# A helical minibinder on the sheet of a DUF4265 protein

The binder covered a surface of β-strands and neighboring loops on a DUF4265 domain-containing protein from Actinomycetes. Aliphatic and aromatic side chains lay there among polar groups and charges of both signs. The 68-residue minibinder met this surface mainly with its third helix.

Target sequence: MSVRYLYTTLNSGRVIADTDTFLSEGKQQWPDCRTISVASADREVDVEILTPPDGASTIISHFRDGRLISVGGADFEEAADIAVWVRSLNPDPNLMLWFTTNSFDGHTVLTPGITAQEVIDQWVDHREHDPFVEYPEYLS

Starting binder sequence: HKTLKELMEEAKEAAKKGPREFKKVNREYVKAVEKAEEEGEDEEEIAKARESIEKSVRTIGEMIVAKQ

The predicted pose of the binder on its target:
Amino acid sequence: MSVRYLYTTLNSGRVIADTDTFLSEGKQQWPDCRTISVASADREVDVEILTPPDGASTIISHFRDGRLISVGGADFEEAADIAVWVRSLNPDPNLMLWFTTNSFDGHTVLTPGITAQEVIDQWVDHREHDPFVEYPEYLS
Amino acid sequence: HKTLKELMEEAKEAAKKGPREFKKVNREYVKAVEKAEEEGEDEEEIAKARESIEKSVRTIGEMIVAKQ
């Protein structure tokens, strides 16, 4: 089963990065990357970065509203490294940014200056720490 | 058998009701997308379904933090 990792704002008035910032910062981070523009107007993703360009690639997809980045082809440690980069795109301390998965099986809150090891160590496994229990007002 | 479009709509509605309801429907939706990928179905429709799943996860996260 392949896991897709997600990086999303949870405060709707804030973005991670607009399209141009995502591309320019991504090319700086991965100088040899390839970029793909998604032409179809009914897609949420507008651009993707492929890293590295040879062999099995990690694909980093940017949603046009700037609030969600999705990663395929990465393992947990690679996704945590990407999380550090993603958090660096918007240094605003009021940004609520989560690192999670498409199955919603856990999350890490991405705070400013978080390291890759902290992303891994602070992962909250939703099978062990039920978000319904930790946020009981969502029950019922 | 539910289509990807039907599962997408169910997941969107479940997310509005809360994290527990979302978890039930999202699990089914993710499995359906994975099966469609393995069977080599329309890549554009699969990409849109994947995007829908990912936006629904954002919605549930938003609801969790809004209740704090």

Every structure and outcome here was predicted by computer, and none was measured at the bench. Each trial made substitutions in the working design, the best binder so far, and was judged against it.

## 1. Lys55→Leu and Met63→Gln

Lys55→Leu with Met63→Gln left predicted binding about the same, and the pair was set aside. In the third helix, Leu55 lay against target Glu44 and Phe63 as lysine had, but without the salt bridge to Glu44. Binder position 63 exchanged a backbone hydrogen bond to target Tyr138 for contact with target Phe132.

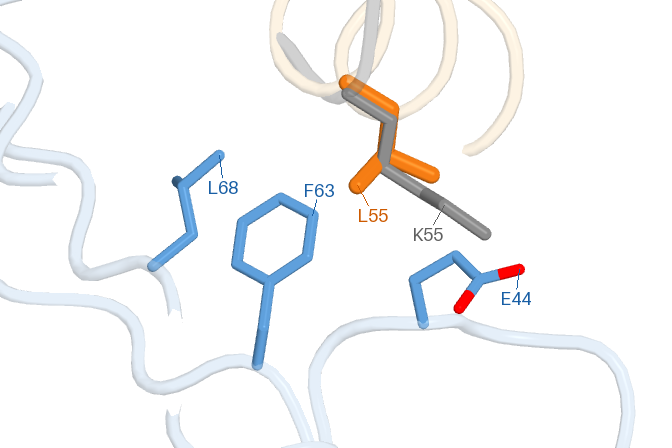
Lys55→Leu, with the old side chain gray, the new one orange, and target Glu44, Phe63 and Leu68 blue. In every panel, a dashed line is a polar contact in that particular model; the description keeps to bonds found in a majority of the models.

## 2. Glu51→Val and Arg58→Thr

Together, Glu51→Val and Arg58→Thr were predicted to weaken binding, and were dropped. Midway along the third helix, Glu51 had paired with target Arg43 and hydrogen-bonded to the backbone of target Glu44 and Val45, bonds that a valine side chain cannot make. Binder Thr58 gained a hydrogen bond to target Thr8 but lacked arginine's salt bridge to target Asp65. Either loss could have been responsible.

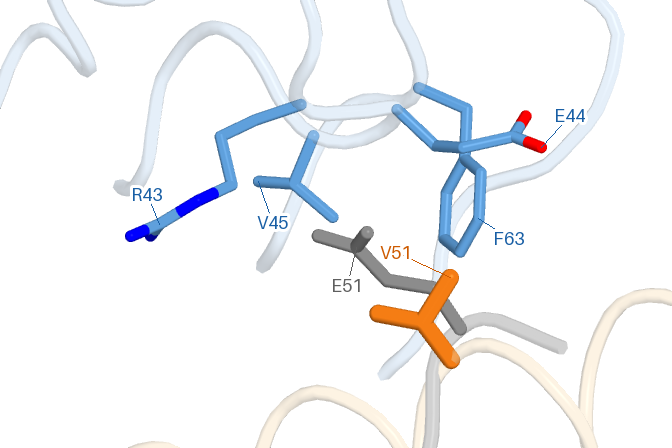
Glu51→Val beside target Arg43, Glu44, Val45 and Phe63.

## 3. Lys55→Leu

On its own, Lys55→Leu was predicted neither to stabilize nor to destabilize the complex, so the working design stood. Leucine again preserved the packing against target Glu44 and Phe63, suggesting that lysine's salt bridge was dispensable.

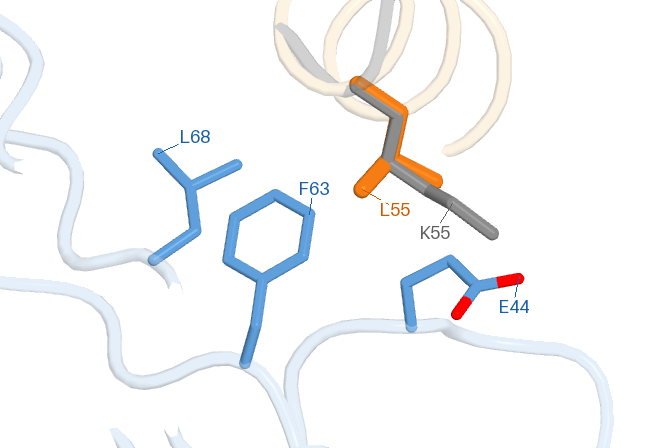
Lys55→Leu near target Glu44, Phe63 and Leu68.

## 4. Tyr29→Leu and Lys55→Leu

Combining Tyr29→Leu with Lys55→Leu was predicted to stabilize the complex, and both entered the working design. Since Lys55→Leu alone had been neutral, the gain appeared to require Leu29. Yet this second-helix position had no lasting contact with the target as either residue. Binder Glu54 newly reached target Phe63, so the helices may have settled differently, but the contacts offered no firm explanation.

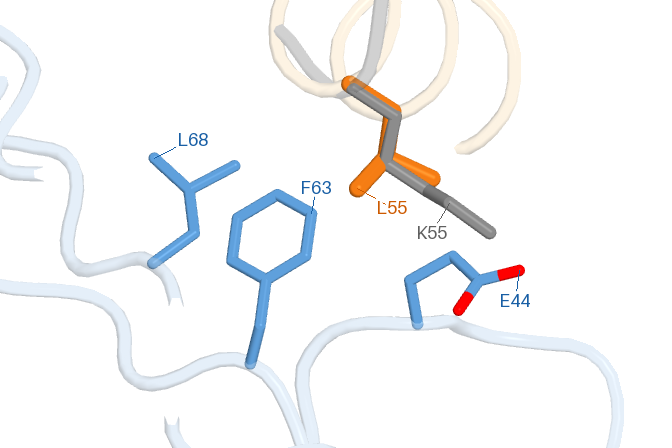
Lys55→Leu with target Glu44, Phe63 and Leu68.

## 5. Leu55→Met and Gly61→Ala

Leu55→Met and Gly61→Ala made little difference to predicted binding and were not kept. Methionine, also nonpolar, took over leucine's contacts with target Glu44 and Phe63. Farther along the third helix, Gly61 had only grazed the target, whereas alanine rested against target Leu10, Trp98 and Phe104.

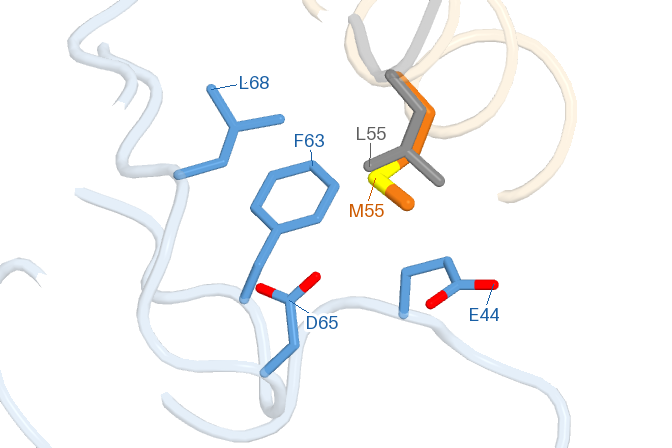
Leu55→Met among target Glu44, Phe63, Asp65 and Leu68.

## 6. Lys48→Trp and Arg58→Gln

With Lys48→Trp and Arg58→Gln, the predicted stability of the complex held level, and neither was adopted. Early in the third helix, Trp48 stayed against target Arg43 but gave up lysine's salt bridge to target Asp42. Binder Gln58 lost the pairing with target Asp65 while hydrogen-bonding to target Thr8 and Arg67, including the latter's backbone. Those bonds, and the removal of a positive charge beside that arginine, may have offset the losses.

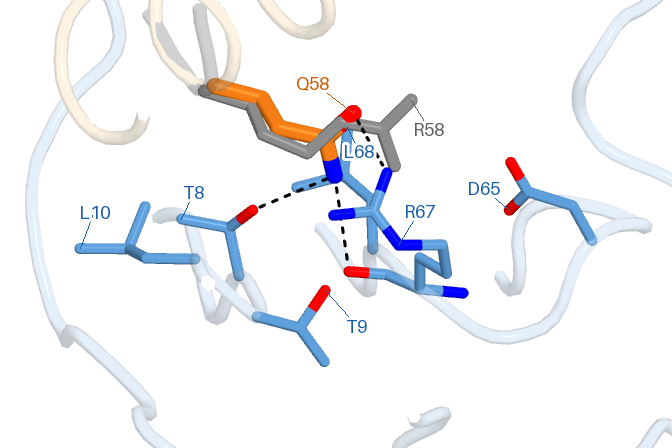
Arg58→Gln near target Thr8, Asp65 and Arg67.

## 7. Ala47→Glu and Val65→Glu

Ala47→Glu and Val65→Glu were predicted to leave binding much as it was, and the working design did not change. Binder Glu47 formed a salt bridge with target Arg43. Near the far end of the helix, Glu65 still touched target Leu10 and Met96 but no longer Trp98. The new ion pair may have balanced the cost of placing a charge among nonpolar groups, or both effects may have been small.

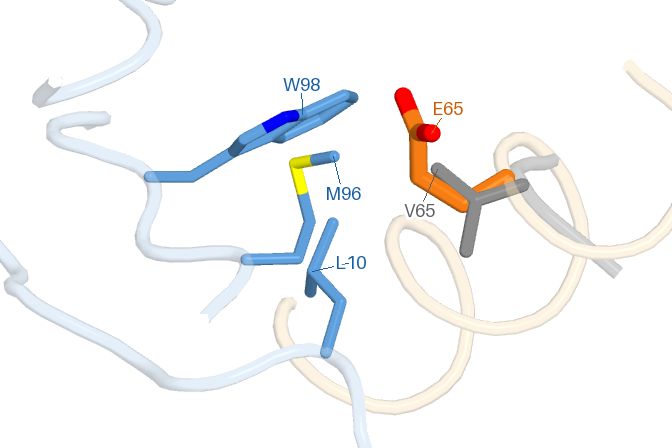
Val65→Glu beside target Leu10, Met96 and Trp98.

## 8. Glu54→Leu and Met63→Gln

Glu54→Leu and Met63→Gln were predicted to strengthen binding, and both were carried forward. At the center of the third helix, Glu54 had formed a salt bridge with target Arg4 and a hydrogen bond with target Ser70. Leucine gave these up, kept contact with the target's Leu6 and Phe63, and also reached its Leu68 and Asn102. Binder Gln63 made no persistent target contact.

A carboxylate pays to shed its water, so leucine plausibly suited this largely hydrophobic patch better. Met63→Gln had also been part of a neutral pair in trial 1, although neither substitution was tested alone.

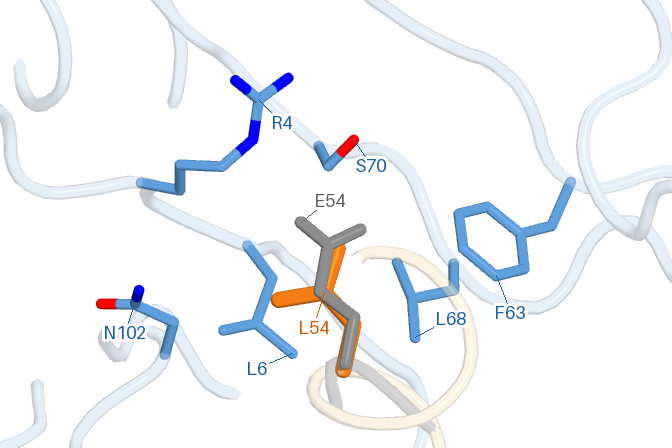
Glu54→Leu among target Arg4, Leu6, Phe63, Leu68, Ser70 and Asn102.

## 9. Lys48→Tyr and Arg58→Leu

The pair Lys48→Tyr and Arg58→Leu was predicted to destabilize the complex and was discarded. Tyrosine lay against target Asp42 and Arg43, and leucine against target Arg67 and Leu68, but the salt bridges to target Asp42 and Asp65 disappeared. So did the one between binder Glu44 and target Arg43. Unlike glutamine in trial 6, leucine offered no replacement hydrogen bonds, which may explain the different outcome.

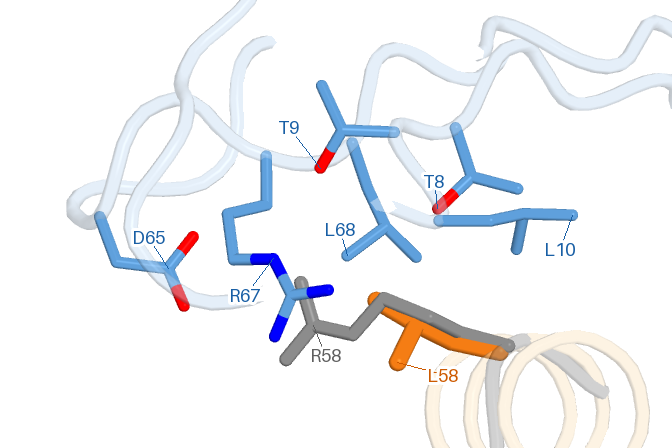
Arg58→Leu near target Thr8, Asp65, Arg67 and Leu68.

## 10. Gly61→Ala

Gly61→Ala alone had no appreciable effect on predicted binding, so glycine stayed. The added methyl group again met target Leu10, Trp98 and Phe104. Meanwhile, binder Ile64 lost touch with target Trp98, and binder Glu44 with target Arg43, so contact seemed to have been merely redistributed.

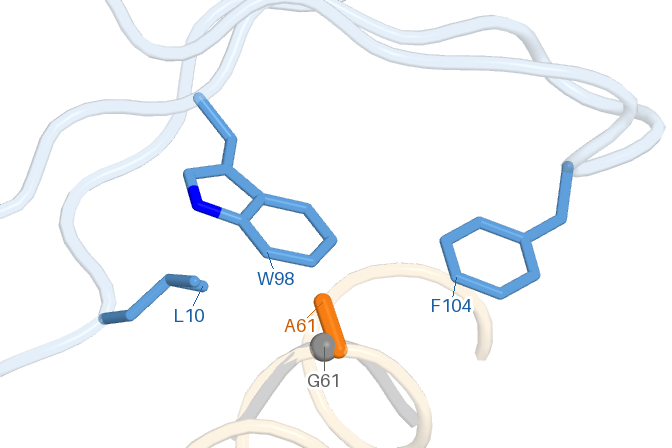
Gly61→Ala facing target Leu10, Trp98 and Phe104.

## 11. Lys67→Ala

After Lys67→Ala, the complex was predicted to be about as stable as before, and the substitution was not retained. At the end of the third helix, lysine had only brushed target Tyr135, and alanine made no lasting contact. This peripheral side chain apparently contributed little.

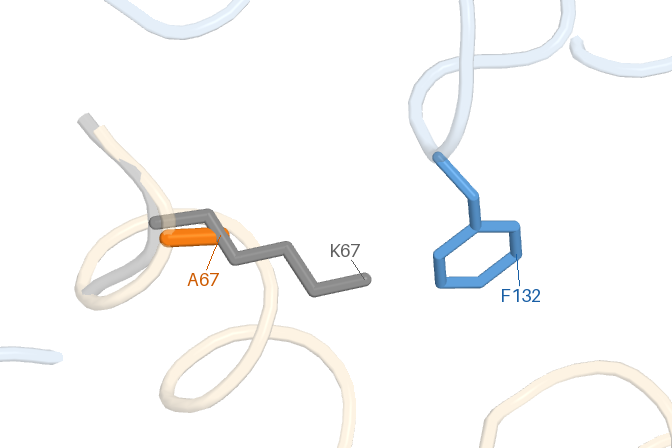
Lys67→Ala with target Phe132.

## 12. Lys24→Pro

The single substitution Lys24→Pro was predicted to stabilize the complex, and it joined the working design. Neither residue at this second-helix position engaged the target steadily, so the contacts did not explain the gain. Proline restricts the backbone and often bends a helix, which made an effect on the binder's own shape conceivable.

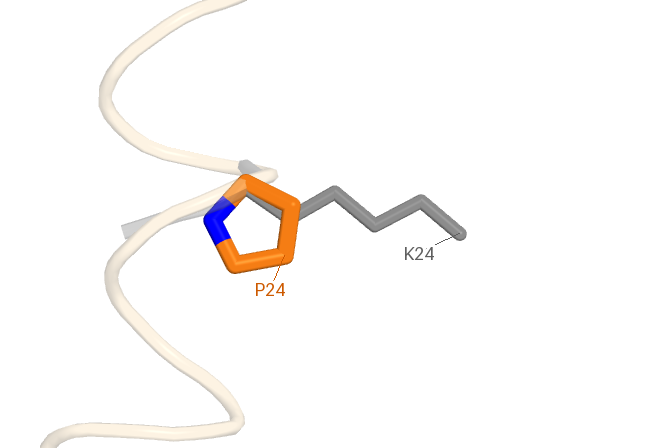
Lys24→Pro, with no target residue near enough to be shown.

## 13. Arg58→Asn

Arg58→Asn was predicted to weaken binding greatly, and arginine was retained. Asparagine hydrogen-bonded to target Thr8 and touched target Leu68, but lost both the salt bridge to target Asp65 and the packing against target Arg67. Target Leu68 also exchanged its contact with binder Leu54 for one with binder Leu55.

The missing salt bridge was probably not the whole reason, because glutamine had lacked it too in trial 6. Asparagine, one methylene shorter, perhaps could not reach target Arg67 to form the compensating bonds.

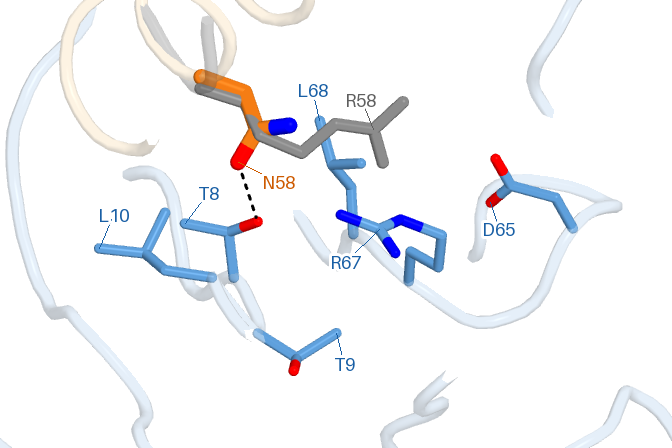
Arg58→Asn beside target Thr8, Asp65, Arg67 and Leu68.

## 14. Glu51→Arg and Leu54→Phe

Introducing Glu51→Arg and Leu54→Phe was predicted to destabilize the complex, and both were dropped. Binder Arg51 paired with target Glu44, but it forfeited the backbone hydrogen bonds and brought a positive charge close to target Arg43. Binder Phe54 kept leucine's partners and extended to target Arg4 and Ser70. Losing glutamate's bonds, as in trial 2, was a plausible cause, though crowding by the ring could not be excluded.

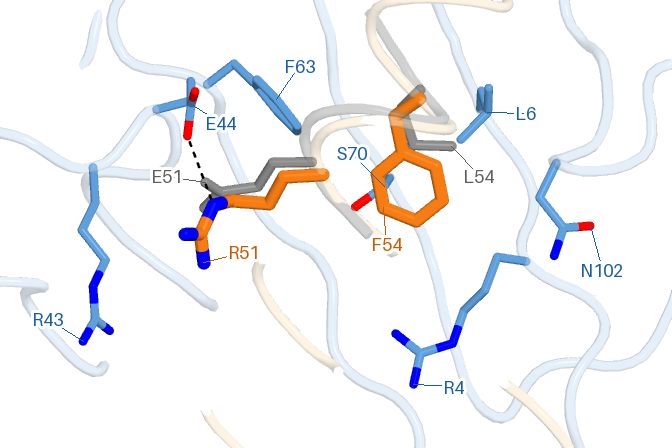
Leu54→Phe and Glu51→Arg among target Arg4, Leu6, Arg43, Glu44 and Phe63.

## 15. Gly18→Ile and Arg58→His

Gly18→Ile with Arg58→His was predicted to weaken binding, leaving the working design unchanged. Histidine hydrogen-bonded to target Thr8 and the backbone of target Thr9 but, like asparagine, engaged neither Asp65 nor Arg67 of the target. Binder position 18 lay in a loop without sustained target contact, where replacing flexible glycine might have added strain. The two effects could not be separated.

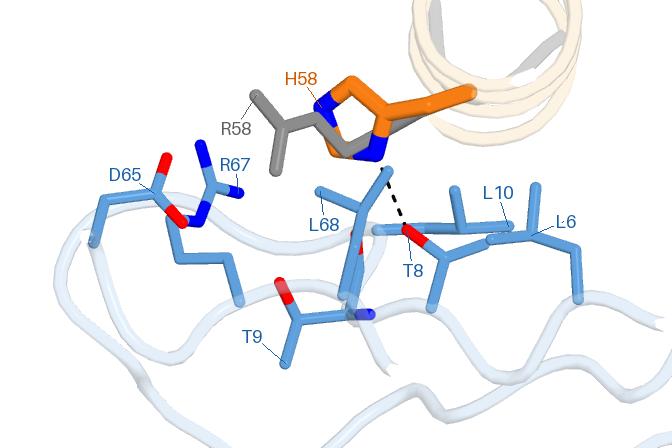
Arg58→His near target Thr8, Thr9, Asp65, Arg67 and Leu68.

## 16. Gly18→Ile and Arg50→Glu

Made together, Gly18→Ile and Arg50→Glu were predicted to destabilize the complex, and neither was kept. In the third helix, Arg50 had lain against target Arg4 despite their like charges. Glutamate scarcely reached that residue and formed no salt bridge. The lost packing may have mattered, as may binder Ile18, which this trial shared with the previous one.

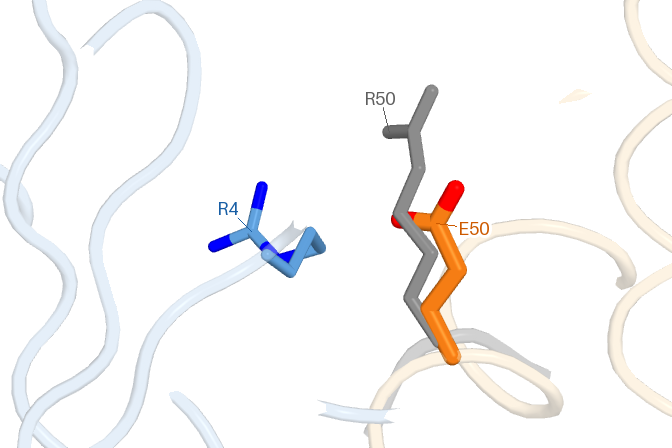
Arg50→Glu beside target Arg4.

## The final design and what the target wants

The best design emerged from trial 12 and carried Lys24→Pro, Tyr29→Leu, Glu54→Leu, Lys55→Leu and Met63→Gln. Together, these were predicted to strengthen binding greatly over the starting design.

Final binder sequence: HKTLKELMEEAKEAAKKGPREFKPVNRELVKAVEKAEEEGEDEEEIAKARESILLSVRTIGEQIVAKQ

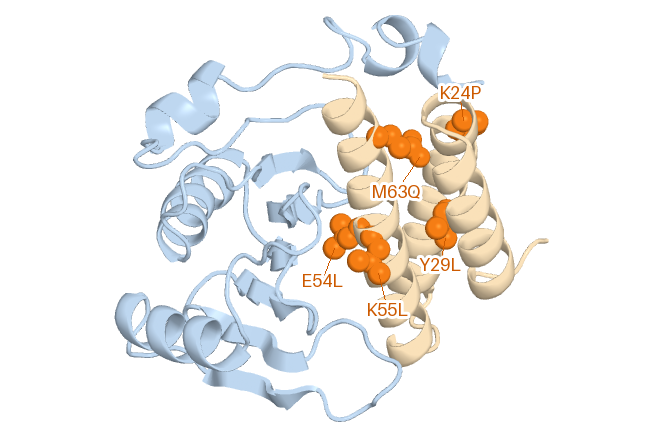
The final complex, with the target pale blue, the binder pale orange, and side chains that differ from the start as orange spheres.

The predictions favored a helix with a nonpolar center between two charged anchors. Binder Leu54 covered target Leu6, Phe63 and Leu68. On one side, binder Glu51 held target Arg43 and the adjacent backbone, and on the other, binder Arg58 reached target Asp65 and Arg67. Binder Val57, Ile60 and Ile64, never varied, continued the hydrophobic stripe over target Phe104. Away from the interface, the predictions preferred binder Pro24 and Leu29, for uncertain reasons.

Binder position 55 accepted lysine, leucine or methionine, and alanine at 61 or 67 changed little. The predictions argued most clearly against asparagine at 58, where only glutamine appeared in a tolerated variant. With less certainty, because the substitutions came in pairs, they also disfavored valine or arginine at 51, phenylalanine at 54, tyrosine at 48, glutamate at 50 and isoleucine at 18.